Mutating a nanobody against the repressor KstR2

The starting design is a 113-residue nanobody that sits against helices of KstR2, an HTH-type transcriptional repressor from Pelotomaculum. All structures and effects on binding described here are computed, and none has been tested by experiment. Residues are numbered sequentially along each chain, not by an antibody scheme.

Target sequence: MPLDTEKNMNQSTLSLNKRDEIIRVAAKLFRSLGYIETSMKDIADRVNILKGSLYYHFSSKEELLNEVVNEGIDRLLVLAQQVYKQYEQSPRERLKHLVEIHILHLTRNNENLVIATNQIDKLSLEHRENYIYKRNLYEKLLRETLEEGIRVDEFSPVDIKLTVFAILGTCNWIIQWYKYDGPYSAEHIADYFSNLICDRMLANKR

Starting nanobody: QVQLQESGGGLVQPGGSLRLSCAASGTLRSISLLGWYRQAPGKERELVASIFSESLTDYAESVEGRFTISRDNVKNTLYLQMNSLKPEDTAMYYCRDMNRGSWGQGTQVTVSS

Folding the sequences together gives this model.
Amino acid sequence: MPLDTEKNMNQSTLSLNKRDEIIRVAAKLFRSLGYIETSMKDIADRVNILKGSLYYHFSSKEELLNEVVNEGIDRLLVLAQQVYKQYEQSPRERLKHLVEIHILHLTRNNENLVIATNQIDKLSLEHRENYIYKRNLYEKLLRETLEEGIRVDEFSPVDIKLTVFAILGTCNWIIQWYKYDGPYSAEHIADYFSNLICDRMLANKR
Amino acid sequence: QVQLQESGGGLVQPGGSLRLSCAASGTLRSISLLGWYRQAPGKERELVASIFSESLTDYAESVEGRFTISRDNVKNTLYLQMNSLKPEDTAMYYCRDMNRGSWGQGTQVTVSS
């Protein structure tokens, strides 16, 4: 029994590793060459497989784009769930950490989210609607945190919708100027922006 | 390729309960968005409930408080517990792997006296 399980796991693991490799390579090529400019052949060549073997894993370039964008948003949602669970009792601390994980995710794993931001119109209608739905789930976590913080008097009363847009706009603009080898570490940016939002913009001064 | 098969539909009186199941032929990823949709005759298919991972759930306003979505990753199965059923809940119910876009074949739920 254990020996059969080990053999089956090894075969499954090798297949999943190849699929994950294809997705990672596709994300790099989409980012560096552009989505339209990257062909399925380019991807197959980079992972050193035949184009037909690539089509065994993905039926089209658009399906591969869909996997790339889902990987990005799904990772962000997992991180956000962990923050929500860990800081269930403190909306202020929860929002600080939601901003922090958002910025750290953007700066450390940015290929997938940048591609999603720039290439959403290249997804099929059905895949685009699914991505937008996930984005709305993430925005819901921010909205609920703000609402709770106002209710328990940790934040000043604000327009929830416009405030969520301001938070997202402030964080997402980092894509345009952040450099890995620049003067600001990702951790410093995350700390600065989370404190700016929670302690300067939203602080309840009464 | 994941194949999805719904079961648990049927005829039930108003106020009754049903539990829908959706079995997958392949492995459902633990980190995925799964959902239940429904389609009443002459209407568009609508999302009823979703679950991301194990606990991030969302519900249509019309079913909130009455329906509960859940998943069992060991059994590779998605569930929809439907309580306090109303005639307007009558529809064909579909499960979906929303990451992949895969649909089940559907199971009919009919709520009538």

The nanobody's Leu33 (CDR1), Leu47 (framework), Ser50 (CDR2) and Met98 (CDR3) gather around the target's Tyr133. From CDR2, Phe52 rests against the target's Asp74, Leu77 and Val78, while Asp58 reaches Lys140. CDR3 adds polar contacts with the target's Asn66, Asp74, Glu126, Asn130 and Lys134. Each round mutates the best design so far, called the baseline, and is compared with it.

Round 1 tries L33V, and predicted binding is weaker. Leu33 lies against the target's Tyr133 and Lys134, whereas the shorter valine reaches only Lys134. Nearby contacts shift too: the nanobody's Ser32 gains hydrogen bonds to Asp74 and Lys134, but its Asp58 loses the one to Tyr133. Valine is probably too small to cover the tyrosine ring. The starting design remains the baseline.

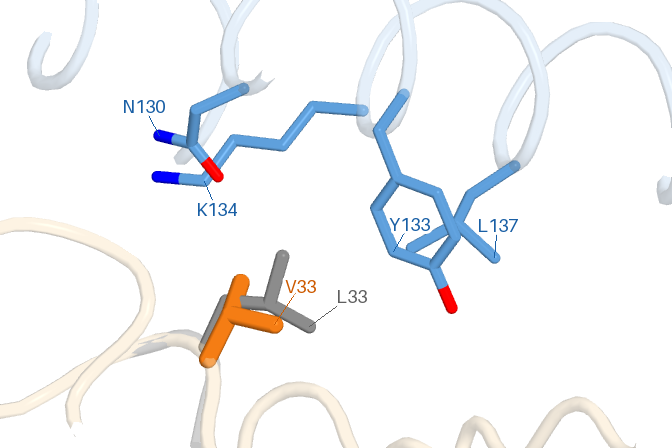
L33V beside the target's Tyr133 and Lys134, with the old side chain in gray, the new one in orange and target residues in blue. The close-ups each come from a single predicted structure, whose polar contacts are dashed; the text follows the consensus of the predictions, so the two can differ.

Round 2 combines L33F/S50N/M98V/N99D, and predicted binding is much weaker. The variant cannot be placed reliably on the target. Leu33, Ser50 and Met98 all touch Tyr133 in the baseline, and Asn99 hydrogen-bonds to the target's Asp74, which an aspartate might repel. This round cannot separate these possible causes, and the set is dropped.

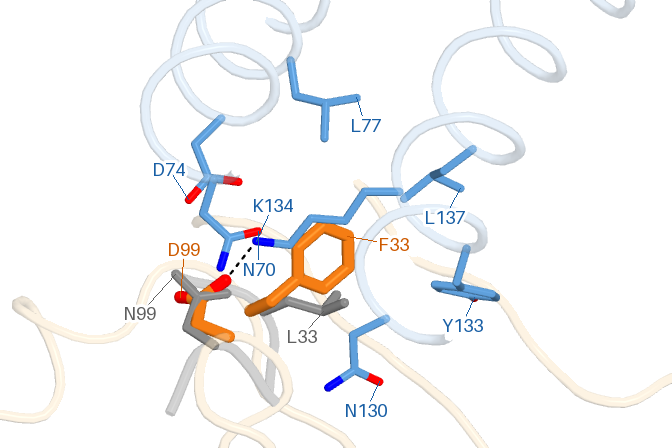
N99D and L33F, with the target's Asp74, Asn130, Tyr133 and Lys134.

In round 3, T57W in CDR2 has a negative predicted effect. Threonine only grazes the target's Lys140, and the much larger tryptophan does no more. The surrounding contacts shift as in round 1, including the loss of the bond from Asp58 to Tyr133. The extra bulk finds no partner, and Thr57 stays.

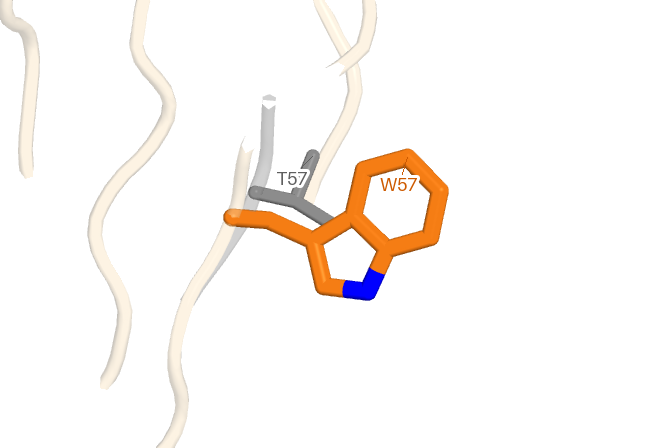
T57W, with no target residue near enough to be drawn.

Round 4 makes D58N, and predicted binding is stronger. Asp58 forms a salt bridge with the target's Lys140, hydrogen-bonds to Tyr133 and leans on Leu137. Asparagine keeps the Tyr133 and Leu137 contacts and meets Lys140 with a hydrogen bond instead. A neutral amide may be easier to bury beside a leucine than a charged carboxylate. The nanobody's Arg29 also no longer sits near the like-charged Arg19 of the target. This variant becomes the baseline.

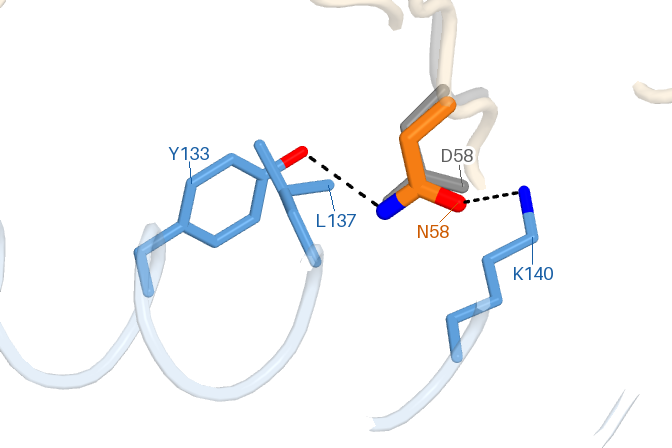
D58N among the target's Tyr133, Leu137 and Lys140.

With L56W in round 5, predicted binding is essentially unchanged. In this baseline, Leu56 of CDR2 touches the target's Gln81 and Leu141. Tryptophan spreads further, onto Leu77, Ala80 and Leu137, although the nanobody's Arg29 is again close to Arg19. There is room for a large ring here, but a wider footprint brings no net predicted gain, so leucine is kept.

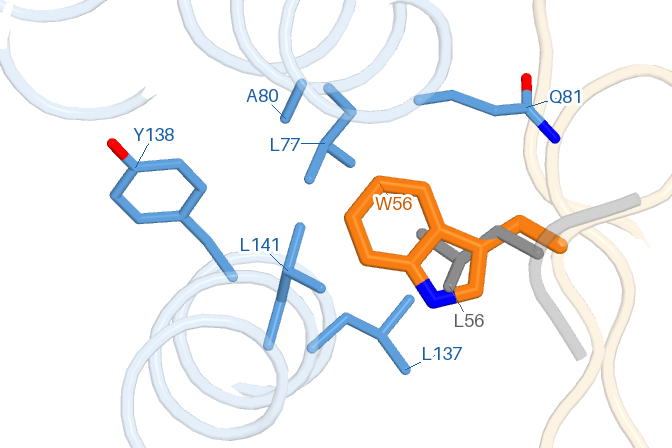
L56W with the target's Leu77, Ala80, Gln81, Leu137 and Leu141.

Round 6 tests T57F, which weakens predicted binding. Residue 57 now hydrogen-bonds to the target's Lys140 through its backbone, and phenylalanine keeps that bond while adding nothing. Arg29 again approaches Arg19. The contacts explain little, but both aromatics tried here may suit the nanobody's own strand less well than the beta-branched threonine, which is retained.

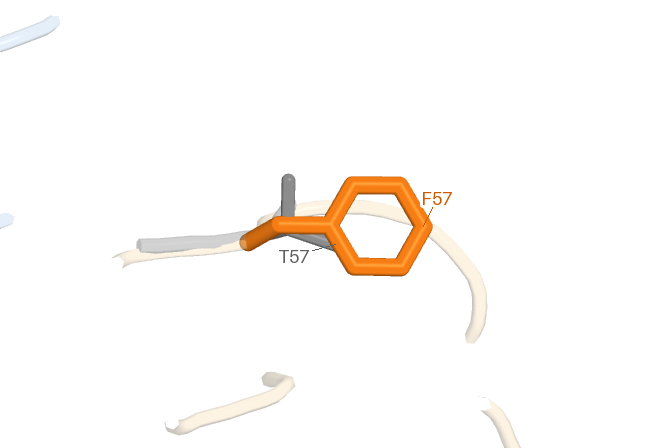
T57F, with no target residue within drawing range.

For F52A in round 7, the predicted effect is strongly negative. The Phe52 ring fits against the target's Asp74, Leu77, Val78 and Gln81. Alanine only brushes this surface, and the nanobody's Leu56 loses its contact with Gln81 as well. Removing the ring probably leaves a largely nonpolar patch uncovered. The baseline keeps Phe52.

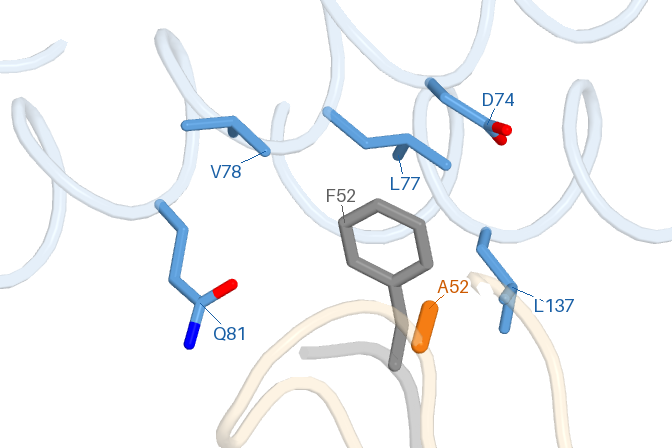
F52A facing the target's Asp74, Leu77, Val78 and Gln81.

Round 8 takes S50N alone, and predicted binding is far weaker. Like serine, asparagine touches the target's Tyr133 and hydrogen-bonds to it. The losses fall on its neighbors in the nanobody: Leu47 and Met98 come away from Tyr133, and Asn58 from Leu137. The larger side chain seems to crowd a snug site, and it may have contributed to the result of round 2. Ser50 stays.

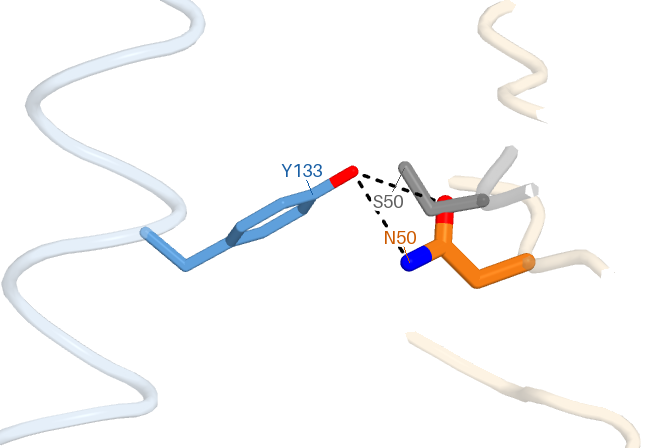
S50N next to the target's Tyr133.

Round 9 brings in L33I/S53G/N58S/R96Q, and the predicted effect is positive. Isoleucine keeps the contacts with the target's Tyr133 and Lys134. In CDR2, Gly53 gives up only a marginal touch on Gln81, while Ser58 loses the hydrogen bonds to Tyr133 and Lys140. In CDR3, Gln96 replaces a salt bridge to Glu126 with a hydrogen bond, and the framework's Trp103 gains a bond to that same glutamate. No single mutation can be credited, and all four pass into the new baseline.

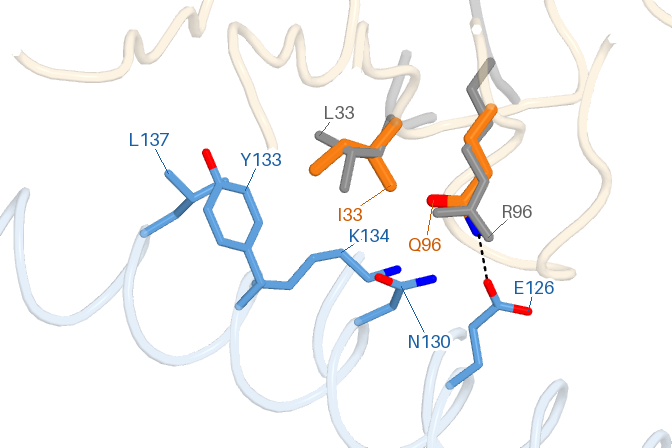
L33I and R96Q, with the target's Glu126, Asn130, Tyr133 and Lys134.

In round 10, F52Y makes predicted binding much weaker. Tyrosine hydrogen-bonds to both the side chain and the backbone of the target's Asp74, but loses the contacts that phenylalanine has here with Val78 and Lys134. The hydroxyl may pull the ring out of its best fit, or cost more to bury than its bonds return. Together with F52A, this suggests that the site prefers a large, fully nonpolar side chain. The baseline is unchanged.

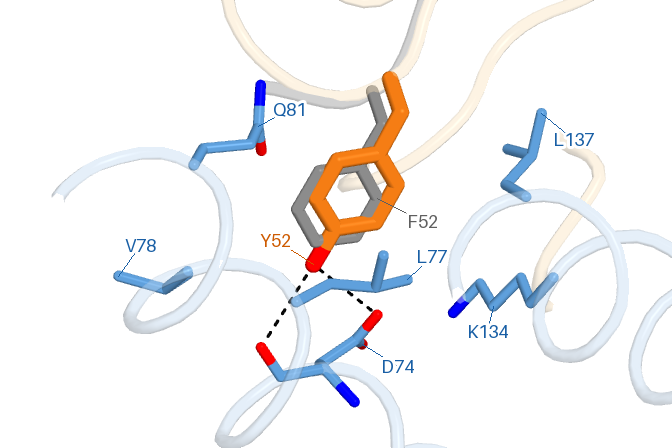
F52Y among the target's Asp74, Leu77, Val78, Gln81 and Lys134.

Round 11 joins S50N/M98G/N99G/G101A, with a strongly negative predicted effect. No dependable binding position emerges. The glycines remove the Met98 side chain from the target's Tyr133 and the Asn99 side chain from Lys134, and they could loosen CDR3. Since S50N was very costly alone in an earlier baseline, the share of the CDR3 mutations is uncertain. None is carried forward.

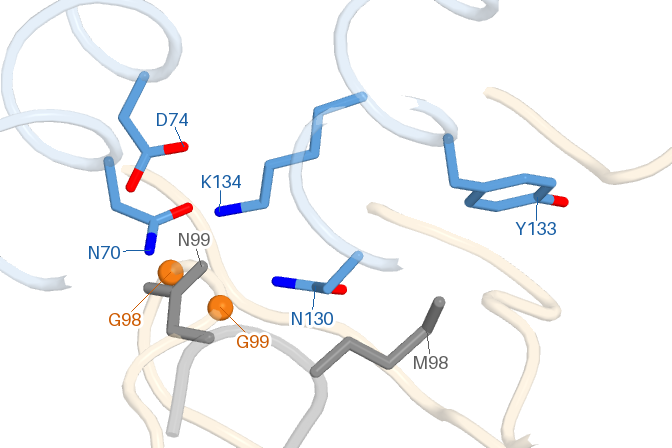
N99G and M98G, with the target's Asp74, Asn130, Tyr133 and Lys134.

Round 12 tries R100L in CDR3, and predicted binding is far weaker. Arg100 lies near the target's positively charged Arg19, but in this baseline it also forms a salt bridge with Glu67. Leucine removes both interactions and keeps only the backbone hydrogen bond to His127. The nanobody's Ser32 also loses its bond to Asp74. The salt bridge appears to outweigh the nearby repulsion, and Arg100 is retained.

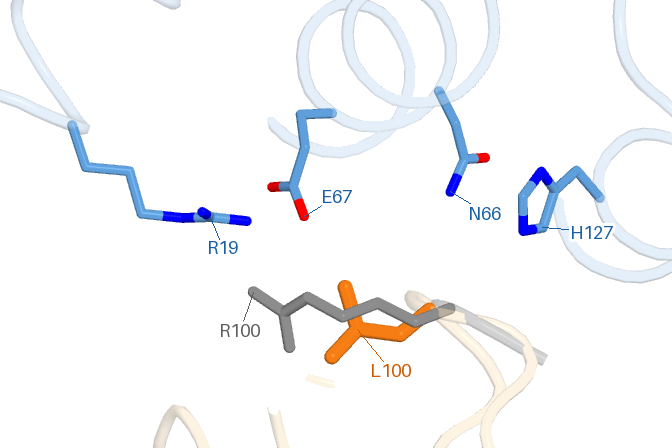
R100L with the target's Arg19, Asn66, Glu67 and His127.

S58K, in round 13, also weakens predicted binding sharply. Serine makes only glancing contact with the target, whereas lysine lies along Tyr133 and Leu137. However, it forms no hydrogen bond with them and brings a positive charge to a position facing the target's Lys140, which plausibly outweighs the added packing. Serine remains in the baseline.

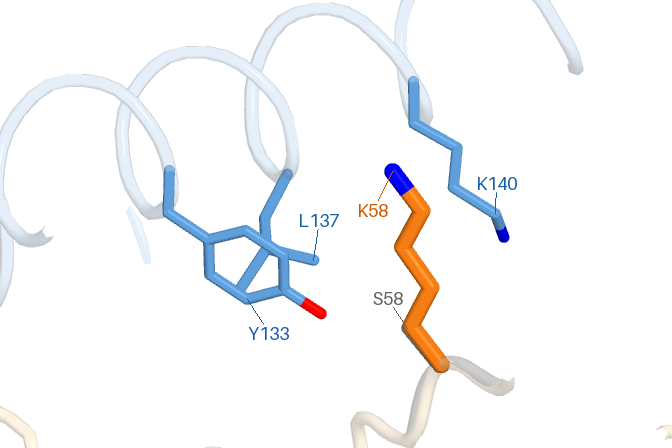
S58K near the target's Tyr133, Leu137 and Lys140.

Round 14 introduces I33E, and the predicted effect is strongly negative. The modeling yields no trustworthy complex. Glutamate might seem a good partner for the target's Lys134, but isoleucine lies against both that residue and the Tyr133 ring. Burying a charge in this close-packed spot is the likely problem, and Ile33 stays.

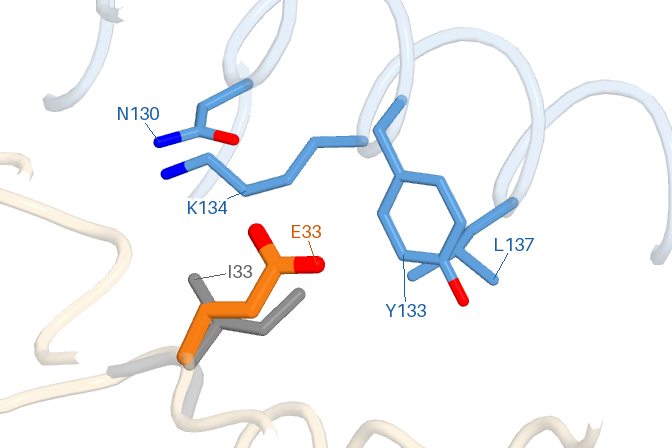
I33E, laid onto the earlier design's pose, with the target's Asn130, Tyr133, Lys134 and Leu137.

With Q96L in round 15, predicted binding is weaker. Glutamine hydrogen-bonds to the target's Glu126, while leucine makes no lasting contact. Along CDR3, the backbone bonds from Met98 to Asn130 and from Arg100 to His127 also disappear, although Asn99 gains a bond to Asn130. A hydrogen-bond donor at position 96 may help seat the whole loop, and glutamine is kept.

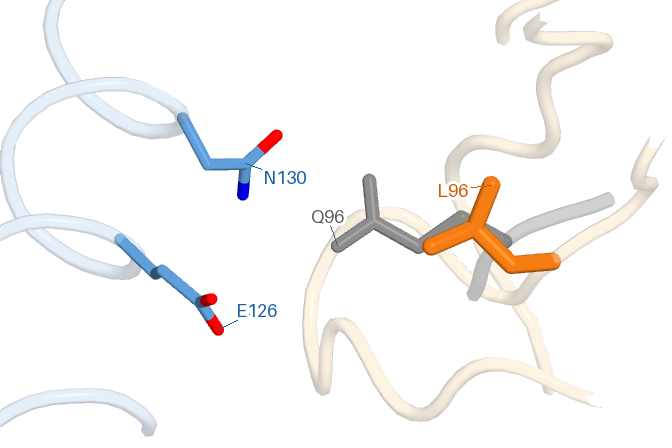
Q96L beside the target's Glu126 and Asn130.

Round 16 makes S58N, and predicted binding is stronger. Where serine hardly reaches the target, asparagine restores the hydrogen bonds to Tyr133 and Lys140 and the contact with Leu137. This suggests that the gain in round 9 came from the other three mutations, individually or together, despite N58S. The variant becomes the baseline.

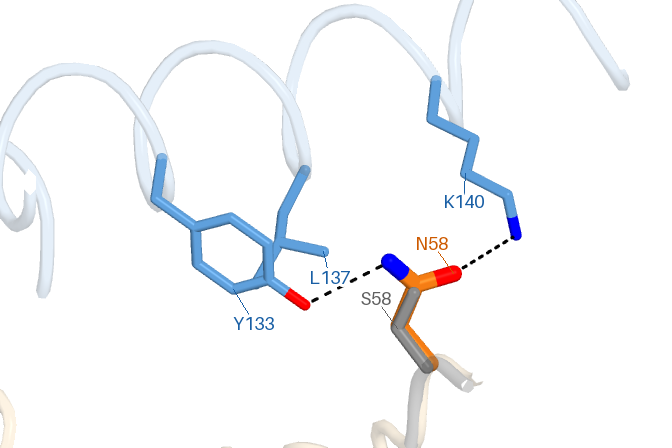
S58N with the target's Tyr133, Leu137 and Lys140.

Round 17 combines I33L/Q96R/M98F/G101S, and predicted binding is much weaker. Locally, little looks amiss. Leu33 adds a contact with the target's Leu137, Arg96 regains the salt bridge to Glu126 and bonds to Asn130, Phe98 keeps methionine's partners, and Ser101 stays as peripheral as glycine. Elsewhere, the nanobody loses the contacts of Ser32 with Asp74, Phe52 with Lys134 and Asn58 with Lys140, while gaining others at Val78 and Gln81. The interface may have shifted, but no one mutation can be blamed, and the set is dropped.

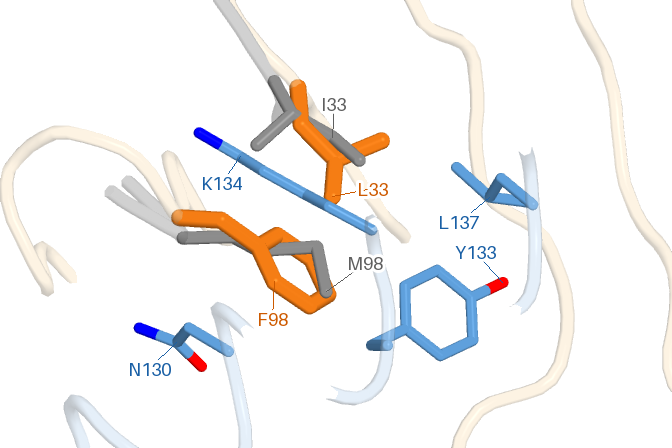
I33L and M98F, with the target's Asn130, Tyr133, Lys134 and Leu137.

The best design overall is the baseline from round 16, which carries L33I/S53G/D58N/R96Q relative to the start. Its predicted binding is much stronger than that of the starting nanobody, and its interface is modeled with confidence.

Final nanobody: QVQLQESGGGLVQPGGSLRLSCAASGTLRSISILGWYRQAPGKERELVASIFGESLTNYAESVEGRFTISRDNVKNTLYLQMNSLKPEDTAMYYCQDMNRGSWGQGTQVTVSS

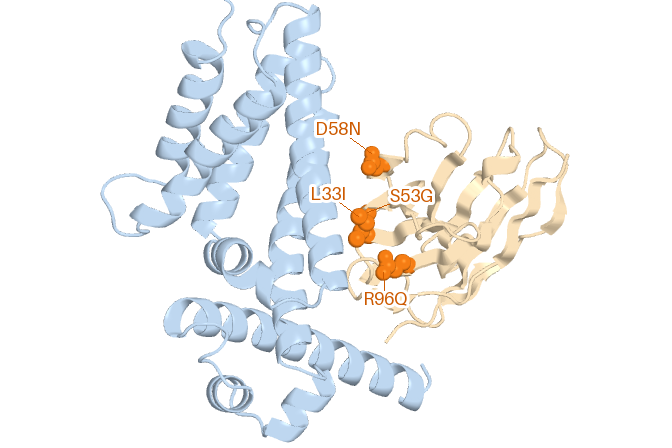
The whole final complex, with the target in pale blue, the nanobody in pale orange and the side chains that differ from the start as orange spheres.

The predictions favor a close fit around the target's Tyr133, built from a nonpolar side chain at nanobody position 33 (isoleucine in the best design), a small serine at 50, and the neighboring Leu47 and Met98. They favor phenylalanine at 52 for the patch around the target's Leu77 and Val78, and a neutral asparagine at 58 to link Tyr133 and Lys140. In CDR3, they favor a hydrogen-bond donor such as glutamine at 96 for the target's Glu126, and arginine at 100 for Glu67. The nanobody's Ser32, Asn99 and Trp103 complete the modeled polar network, though none was mutated alone.

The same predictions argue against valine or glutamate at 33, asparagine at 50, shrinking the side chain or adding a hydroxyl at 52, lysine at 58, and leucine at 96 or 100. Aromatic bulk brings no predicted benefit at 56 and a cost at 57. On this target, an added contact is best judged by whether the surrounding fit survives it.